Design review of a minibinder against a PIN domain nuclease

The target was a PIN domain nuclease from an Acidobacteriota bacterium.

Target sequence: MKYLLDTGVLIHNLIAQSKLSRRALELLADDSSELYLSAASSWEITIKAGTGKLALPERPSEFVIRAIRLMSLQPLDITHSHVAALERLPNHHRDPFDRMLIAQARAEGLVLLTADHNFERYPVKTFWCGT

Starting binder sequence: DELRIIFAALDVLEERMPDARLLGLRVEEEEDGYRIEIRLRLARGRRVEIVFRIRSPEELRRELRRALDRLEREERRQ

Here is the predicted structure of the unmutated complex.
Amino acid sequence: MKYLLDTGVLIHNLIAQSKLSRRALELLADDSSELYLSAASSWEITIKAGTGKLALPERPSEFVIRAIRLMSLQPLDITHSHVAALERLPNHHRDPFDRMLIAQARAEGLVLLTADHNFERYPVKTFWCGT
Amino acid sequence: DELRIIFAALDVLEERMPDARLLGLRVEEEEDGYRIEIRLRLARGRRVEIVFRIRSPEELRRELRRALDRLEREERRQ
């Protein structure tokens, strides 16, 4: 099964696994799971680290590269087609990074891994990762 | 202290296990220290679980390296 990580799930899996459900942890560890990380999440991490909203003991770029390597993530670029897909999304919340993840998950046929209830408001397949 | 432990573990894992996939890393505070649980998939596909205890964050690197040394010896015998 092909999954797209939301930014929170990525961070929790590396530094706060107690915030993820047992089912989510099993899915993330499963050999059959193909895990994708969007450039949108990399961008969001960089922004939040730069503004102090996310405290990392290393540069955001180093954290992202480490995560990709350690978790065997497949990087997912943002394309013009992904950006165009934003036009079809209802306007339920303002987070541009979350909206890009939704657009990409829909366009690429990915199941979005999330612990944020806001994603449930969109026509996108999700897997609930919260406890 | 939990973040210090986590990032020290990630450093050692990248140093010692560059071809392994990290499946999980849990740090649980206990009355007298921390319990560390690391789940890996080795390059050959075998899943392993490393569990150990430390009394302080400063012990993490030494204790994890010792655990990985033991794991590597077991792998050579199989």

All structures and outcomes here were computed, and none was measured in an assay.

Predicted binding under L10Q was impaired, so the starting design remained the template. In the binder's first helix, L10 had rested against target R66 and L70. Glutamine kept those contacts and added hydrogen bonds involving target L14 and R66, but binder F7 lost contact with target E58. The new bonds probably did not repay the cost of putting a polar amide in a largely nonpolar site.

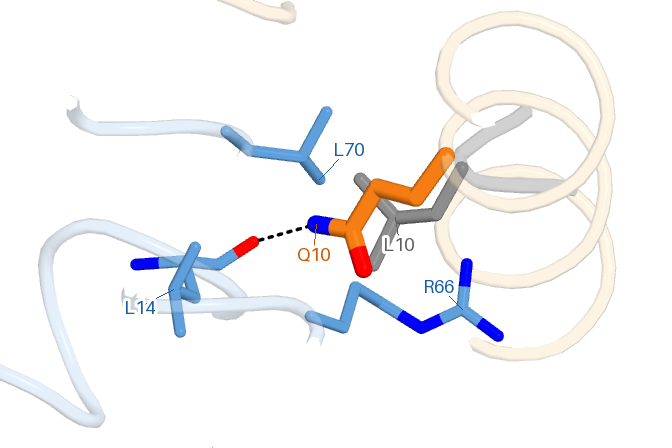
L10Q with target L14, R66 and L70, showing the old side chain in gray, the new one in orange and target residues in blue. Throughout, dashed lines are the polar contacts of just the one model drawn; the text goes by what most predictions agree on, which may be fewer bonds.

R47L left modelled binding about where it was and was not kept. R47, on the third strand, had only grazed target A29, and leucine made no lasting contact. The backbone of binder L23 gained a hydrogen bond to target Q17, without evident benefit.

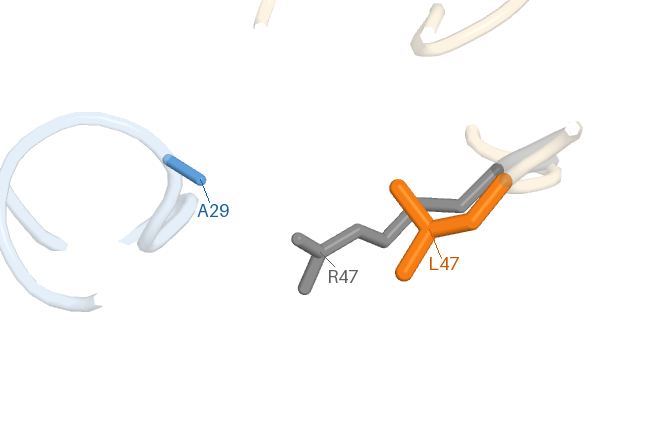
R47L with target A29.

When L25V and R39L were introduced together, the predicted complex was much tighter, and this mutant became the template. On the first strand, position 25 gave up its backbone hydrogen bond to target Q17, which instead bonded to binder R26 and the backbone of binder L23. On the second strand, position 39 lost a marginal contact with target A29. The rearrangement around Q17 may have helped, but neither mutation could be credited alone.

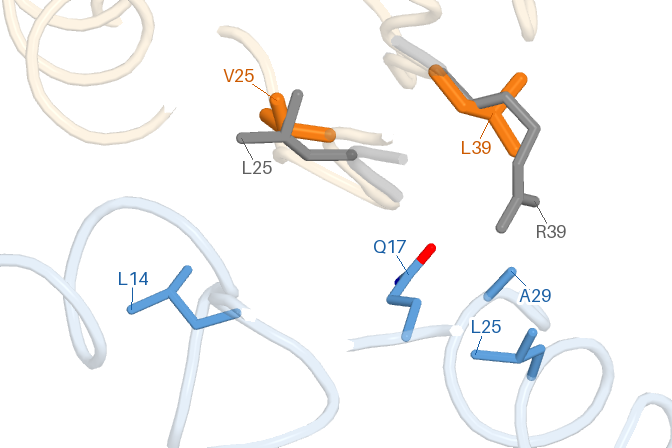
L25V and R39L with target L14, Q17, L25 and A29.

With I6V, the computed interaction was disfavoured, and the template stood. Both side chains lay against target I15 from the first helix. Valine is one carbon smaller and presumably covered that hydrophobic surface less fully.

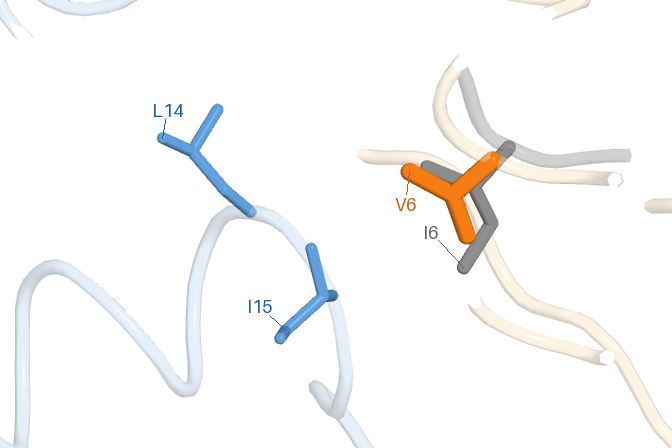
I6V with target L14 and I15.

The predicted effect of E2A on target engagement was a large reduction, and it was dropped. E2, at the start of the first helix, had only brushed target I15. Alanine had no stable contact, and binder R26 lost its hydrogen bond to target Q17. These small changes did not readily explain so large a loss.

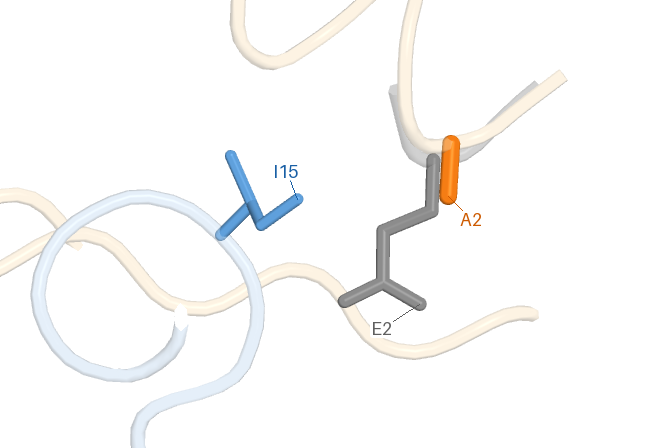
E2A with target I15.

Modelled binding under E2P was impaired, though less severely, and it too was dropped. Proline made no lasting target contact, and both binder L23 and R26 lost their hydrogen bonds to target Q17. Glutamate may have acted indirectly, since a negative charge can stabilize a helix's N-terminal end, but the contacts did not explain why proline cost less than alanine.

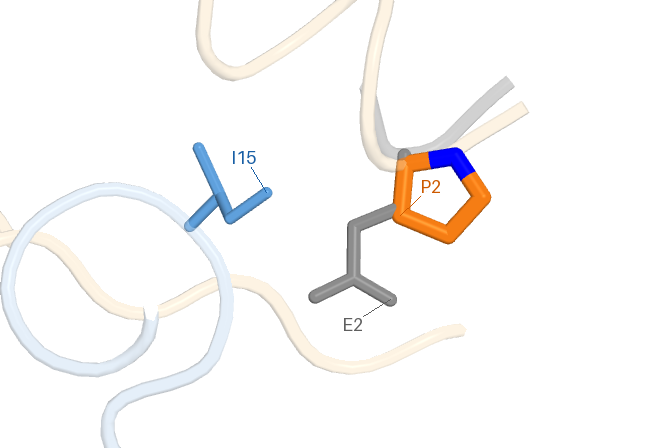
E2P with target I15.

L39E shifted predicted binding favorably and entered the template. Neither leucine nor glutamate made a persistent target contact from this second-strand position, so the contacts offered no explanation. Glutamate may simply have suited the binder's arginine-rich sheet.

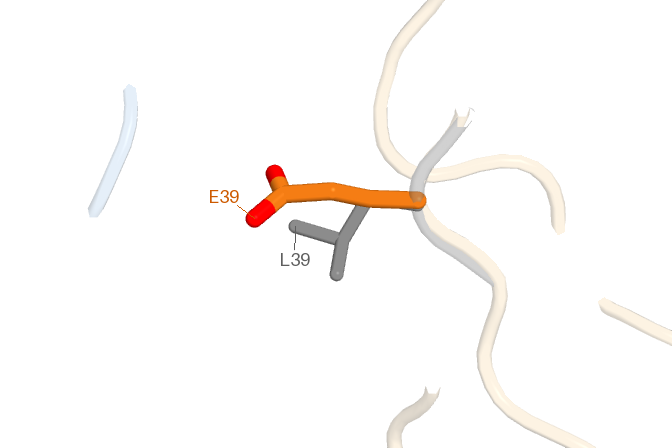
L39E, with no target residue close enough to be drawn.

When L10F was introduced, the modelled complex was tighter, and the mutation was carried forward. Phenylalanine retained leucine's contacts with target R66 and L70 and also reached target L14 and I15, while binder F7 lost contact with I15. Together with L10Q, this suggested a site that rewards nonpolar bulk more than hydrogen bonding.

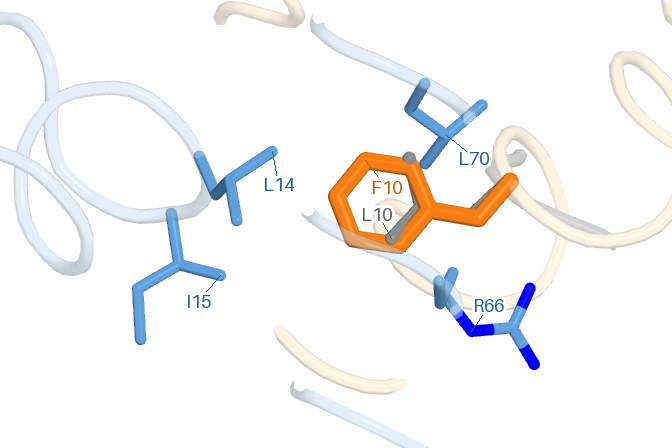
L10F with target L14, I15, R66 and L70.

With R21E, the predicted interaction was strongly disfavoured, and the template was unchanged. From the first strand, R21 had hydrogen bonded to the backbone of target L28 and lain against target M71 and S72. The mutant could not be placed reliably, so its contacts were unknown. Glutamate cannot donate that bond, and its charge may have been unwelcome near target D31.

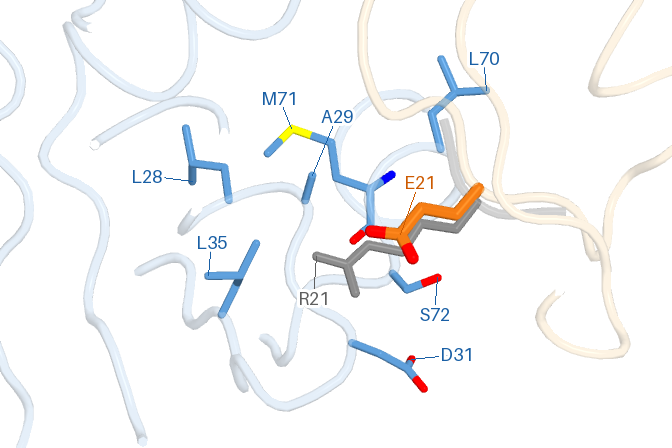
R21E laid onto the earlier design's pose, with target L28, A29, D31, L35, L70, M71 and S72.

D11R and A20G together reduced computed target engagement and were not retained. On the first helix, position 11 exchanged a salt bridge with target R66 for one with target E58, while loop position 20 moved its faint contact from target L70 to S72. Binder E14 lost contact with L70, although binder F7 regained target I15 and binder R21 added hydrogen bonds to the backbone of target A29 and D30. Charge repulsion near R66 or a more flexible loop could have outweighed these gains, but the two mutations were not separated.

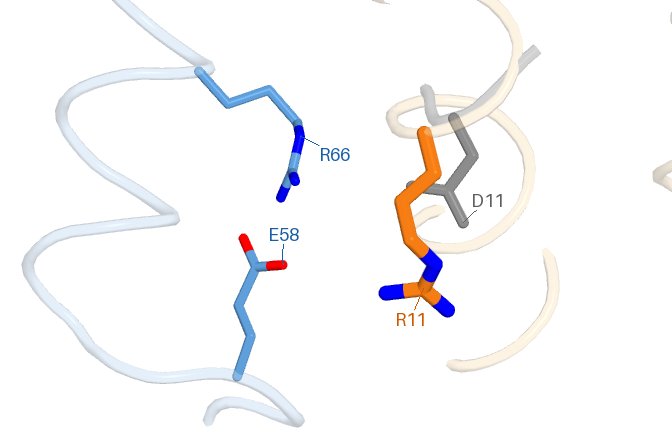
D11R with target E58 and R66.

Predicted binding under G24N was severely impaired, so glycine stayed. G24, on the first strand, had only skimmed target Q17. Asparagine hydrogen bonded to Q17, but binder L23 and R26 both lost their bonds to it, and R26 no longer lay against it. The added side chain apparently displaced better interactions made by its neighbours.

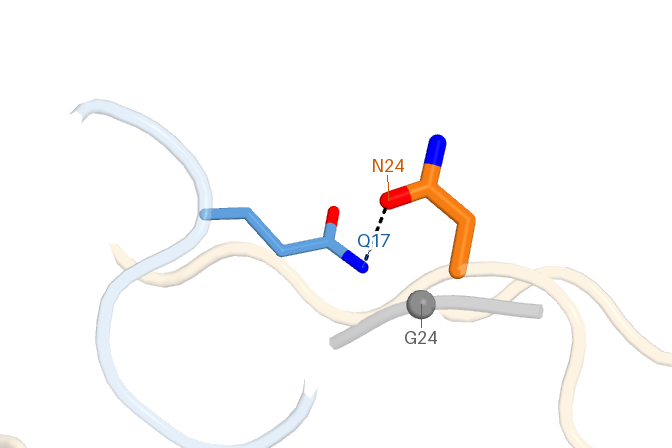
G24N with target Q17.

R21W shifted modelled binding very unfavorably and was discarded. As with glutamate, no dependable binding arrangement emerged to replace arginine's contacts with target L28, M71 and S72. Since both an acid and a large aromatic fared badly, the site probably needs arginine's combination of flexible reach, positive charge and hydrogen bond donors.

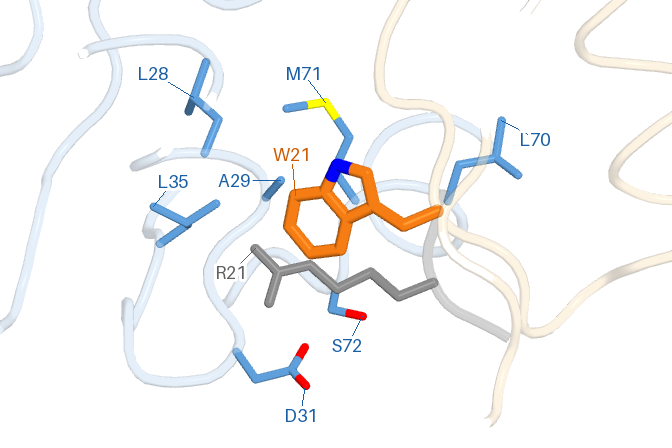
R21W laid onto the earlier design's pose, with target L28, A29, D31, L35, L70, M71 and S72.

When D11E and R41Q were introduced together, the predicted complex was much weaker, and the template was retained. Position 11 went from a salt bridge with target R66 to a glancing contact. On the second strand, R41 had hydrogen bonded to the backbone of target A29 and rested against target D31, whereas glutamine only hydrogen bonded to D31. This mutant alone could not apportion the loss.

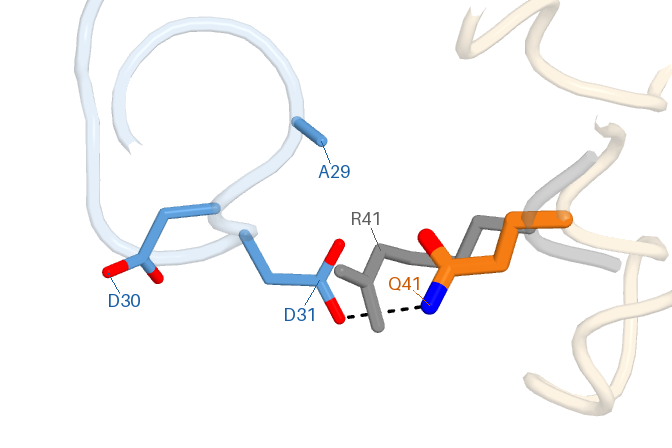
R41Q with target A29, D30 and D31.

With D11E alone, the computed interaction was essentially unaffected, and D11 stayed. The salt bridge to target R66 was again lost, as was one between binder E14 and target R69, so both seemed dispensable. This pointed to R41Q as the main cause of the preceding loss, probably because shorter, neutral glutamine could not both reach the target's A29 backbone and complement D31.

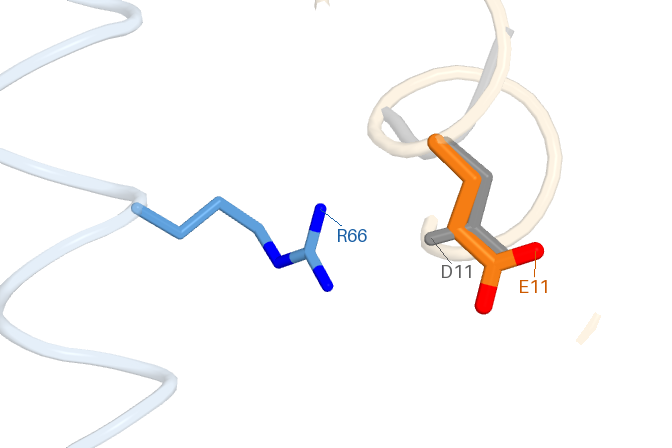
D11E with target R66.

The predicted effect of L23Q on target engagement was a sharp reduction, and it was not adopted. L23, on the first strand, had covered target A29 with its side chain and bonded to target Q17 through its backbone. The mutant's placement was too uncertain to read contacts from. Glutamine has the same backbone groups, so losing the hydrophobic side chain was the likelier cause.

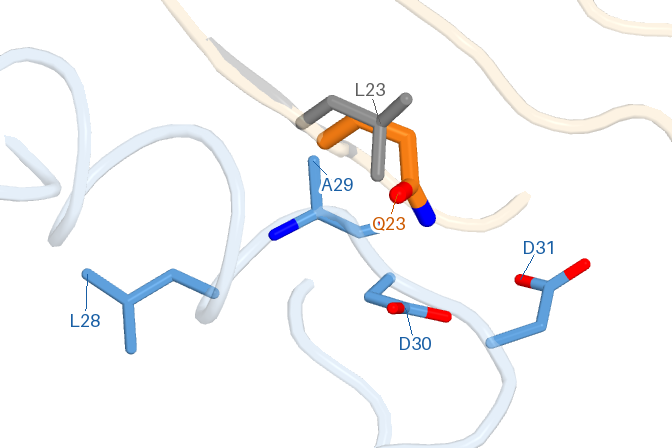
L23Q with target L28, A29, D30 and D31.

Modelled binding under E14G was roughly preserved, and the template kept E14. This first-helix glutamate had lain against target R66 and L70 and formed salt bridges with target R66 and R69. Glycine made no lasting contact, suggesting that these interactions added little, as is common for ion pairs exposed to water.

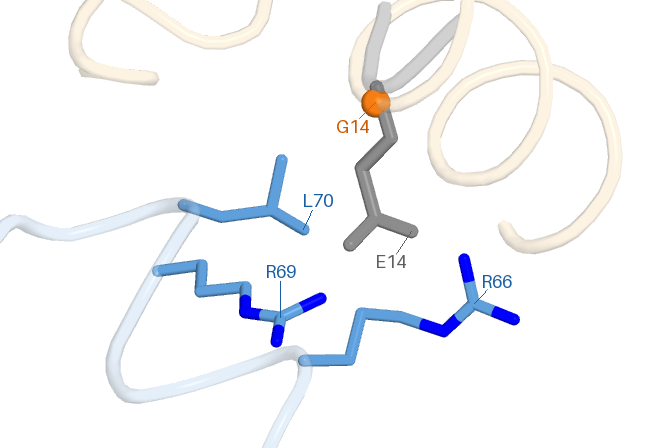
E14G with target R66, R69 and L70.

The best design was the template left by L10F, differing from the start by L10F, L25V and R39E. It was predicted to bind far better than the starting design, with a confidently modelled interface.

Final binder sequence: DELRIIFAAFDVLEERMPDARLLGVRVEEEEDGYRIEIELRLARGRRVEIVFRIRSPEELRRELRRALDRLEREERRQ

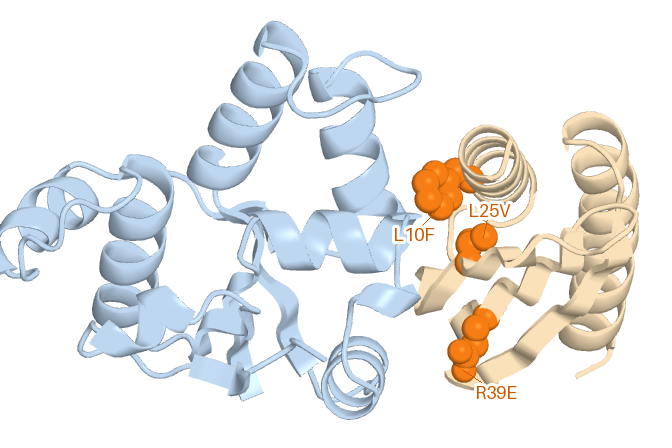
The whole final complex, with the target in pale blue, the binder in pale orange and side chains that differ from the start as orange spheres.

Against this target, the predictions favor a hydrophobic helix face, with isoleucine rather than valine at binder position 6 against target I15, and phenylalanine at 10 among target L14, I15, R66 and L70. Binder L3 and F7 extended that face toward target P57, and binder L22 made a backbone hydrogen bond with target L70, though none of the three was varied. On the sheet, the predictions favor arginine at 21 and probably 41 to bond to the target backbone at L28 and A29, leucine at 23 over A29, and glycine at 24, leaving target Q17 to binder L23 and R26. They also favor glutamate at 2 and 39, for reasons the contacts did not reveal. The salt bridges from binder positions 11 and 14 appeared negotiable. The changes to avoid, by these predictions, are polar replacements at 10 or 23, loss of either of those two arginines, and a side chain at 24 that competes for Q17.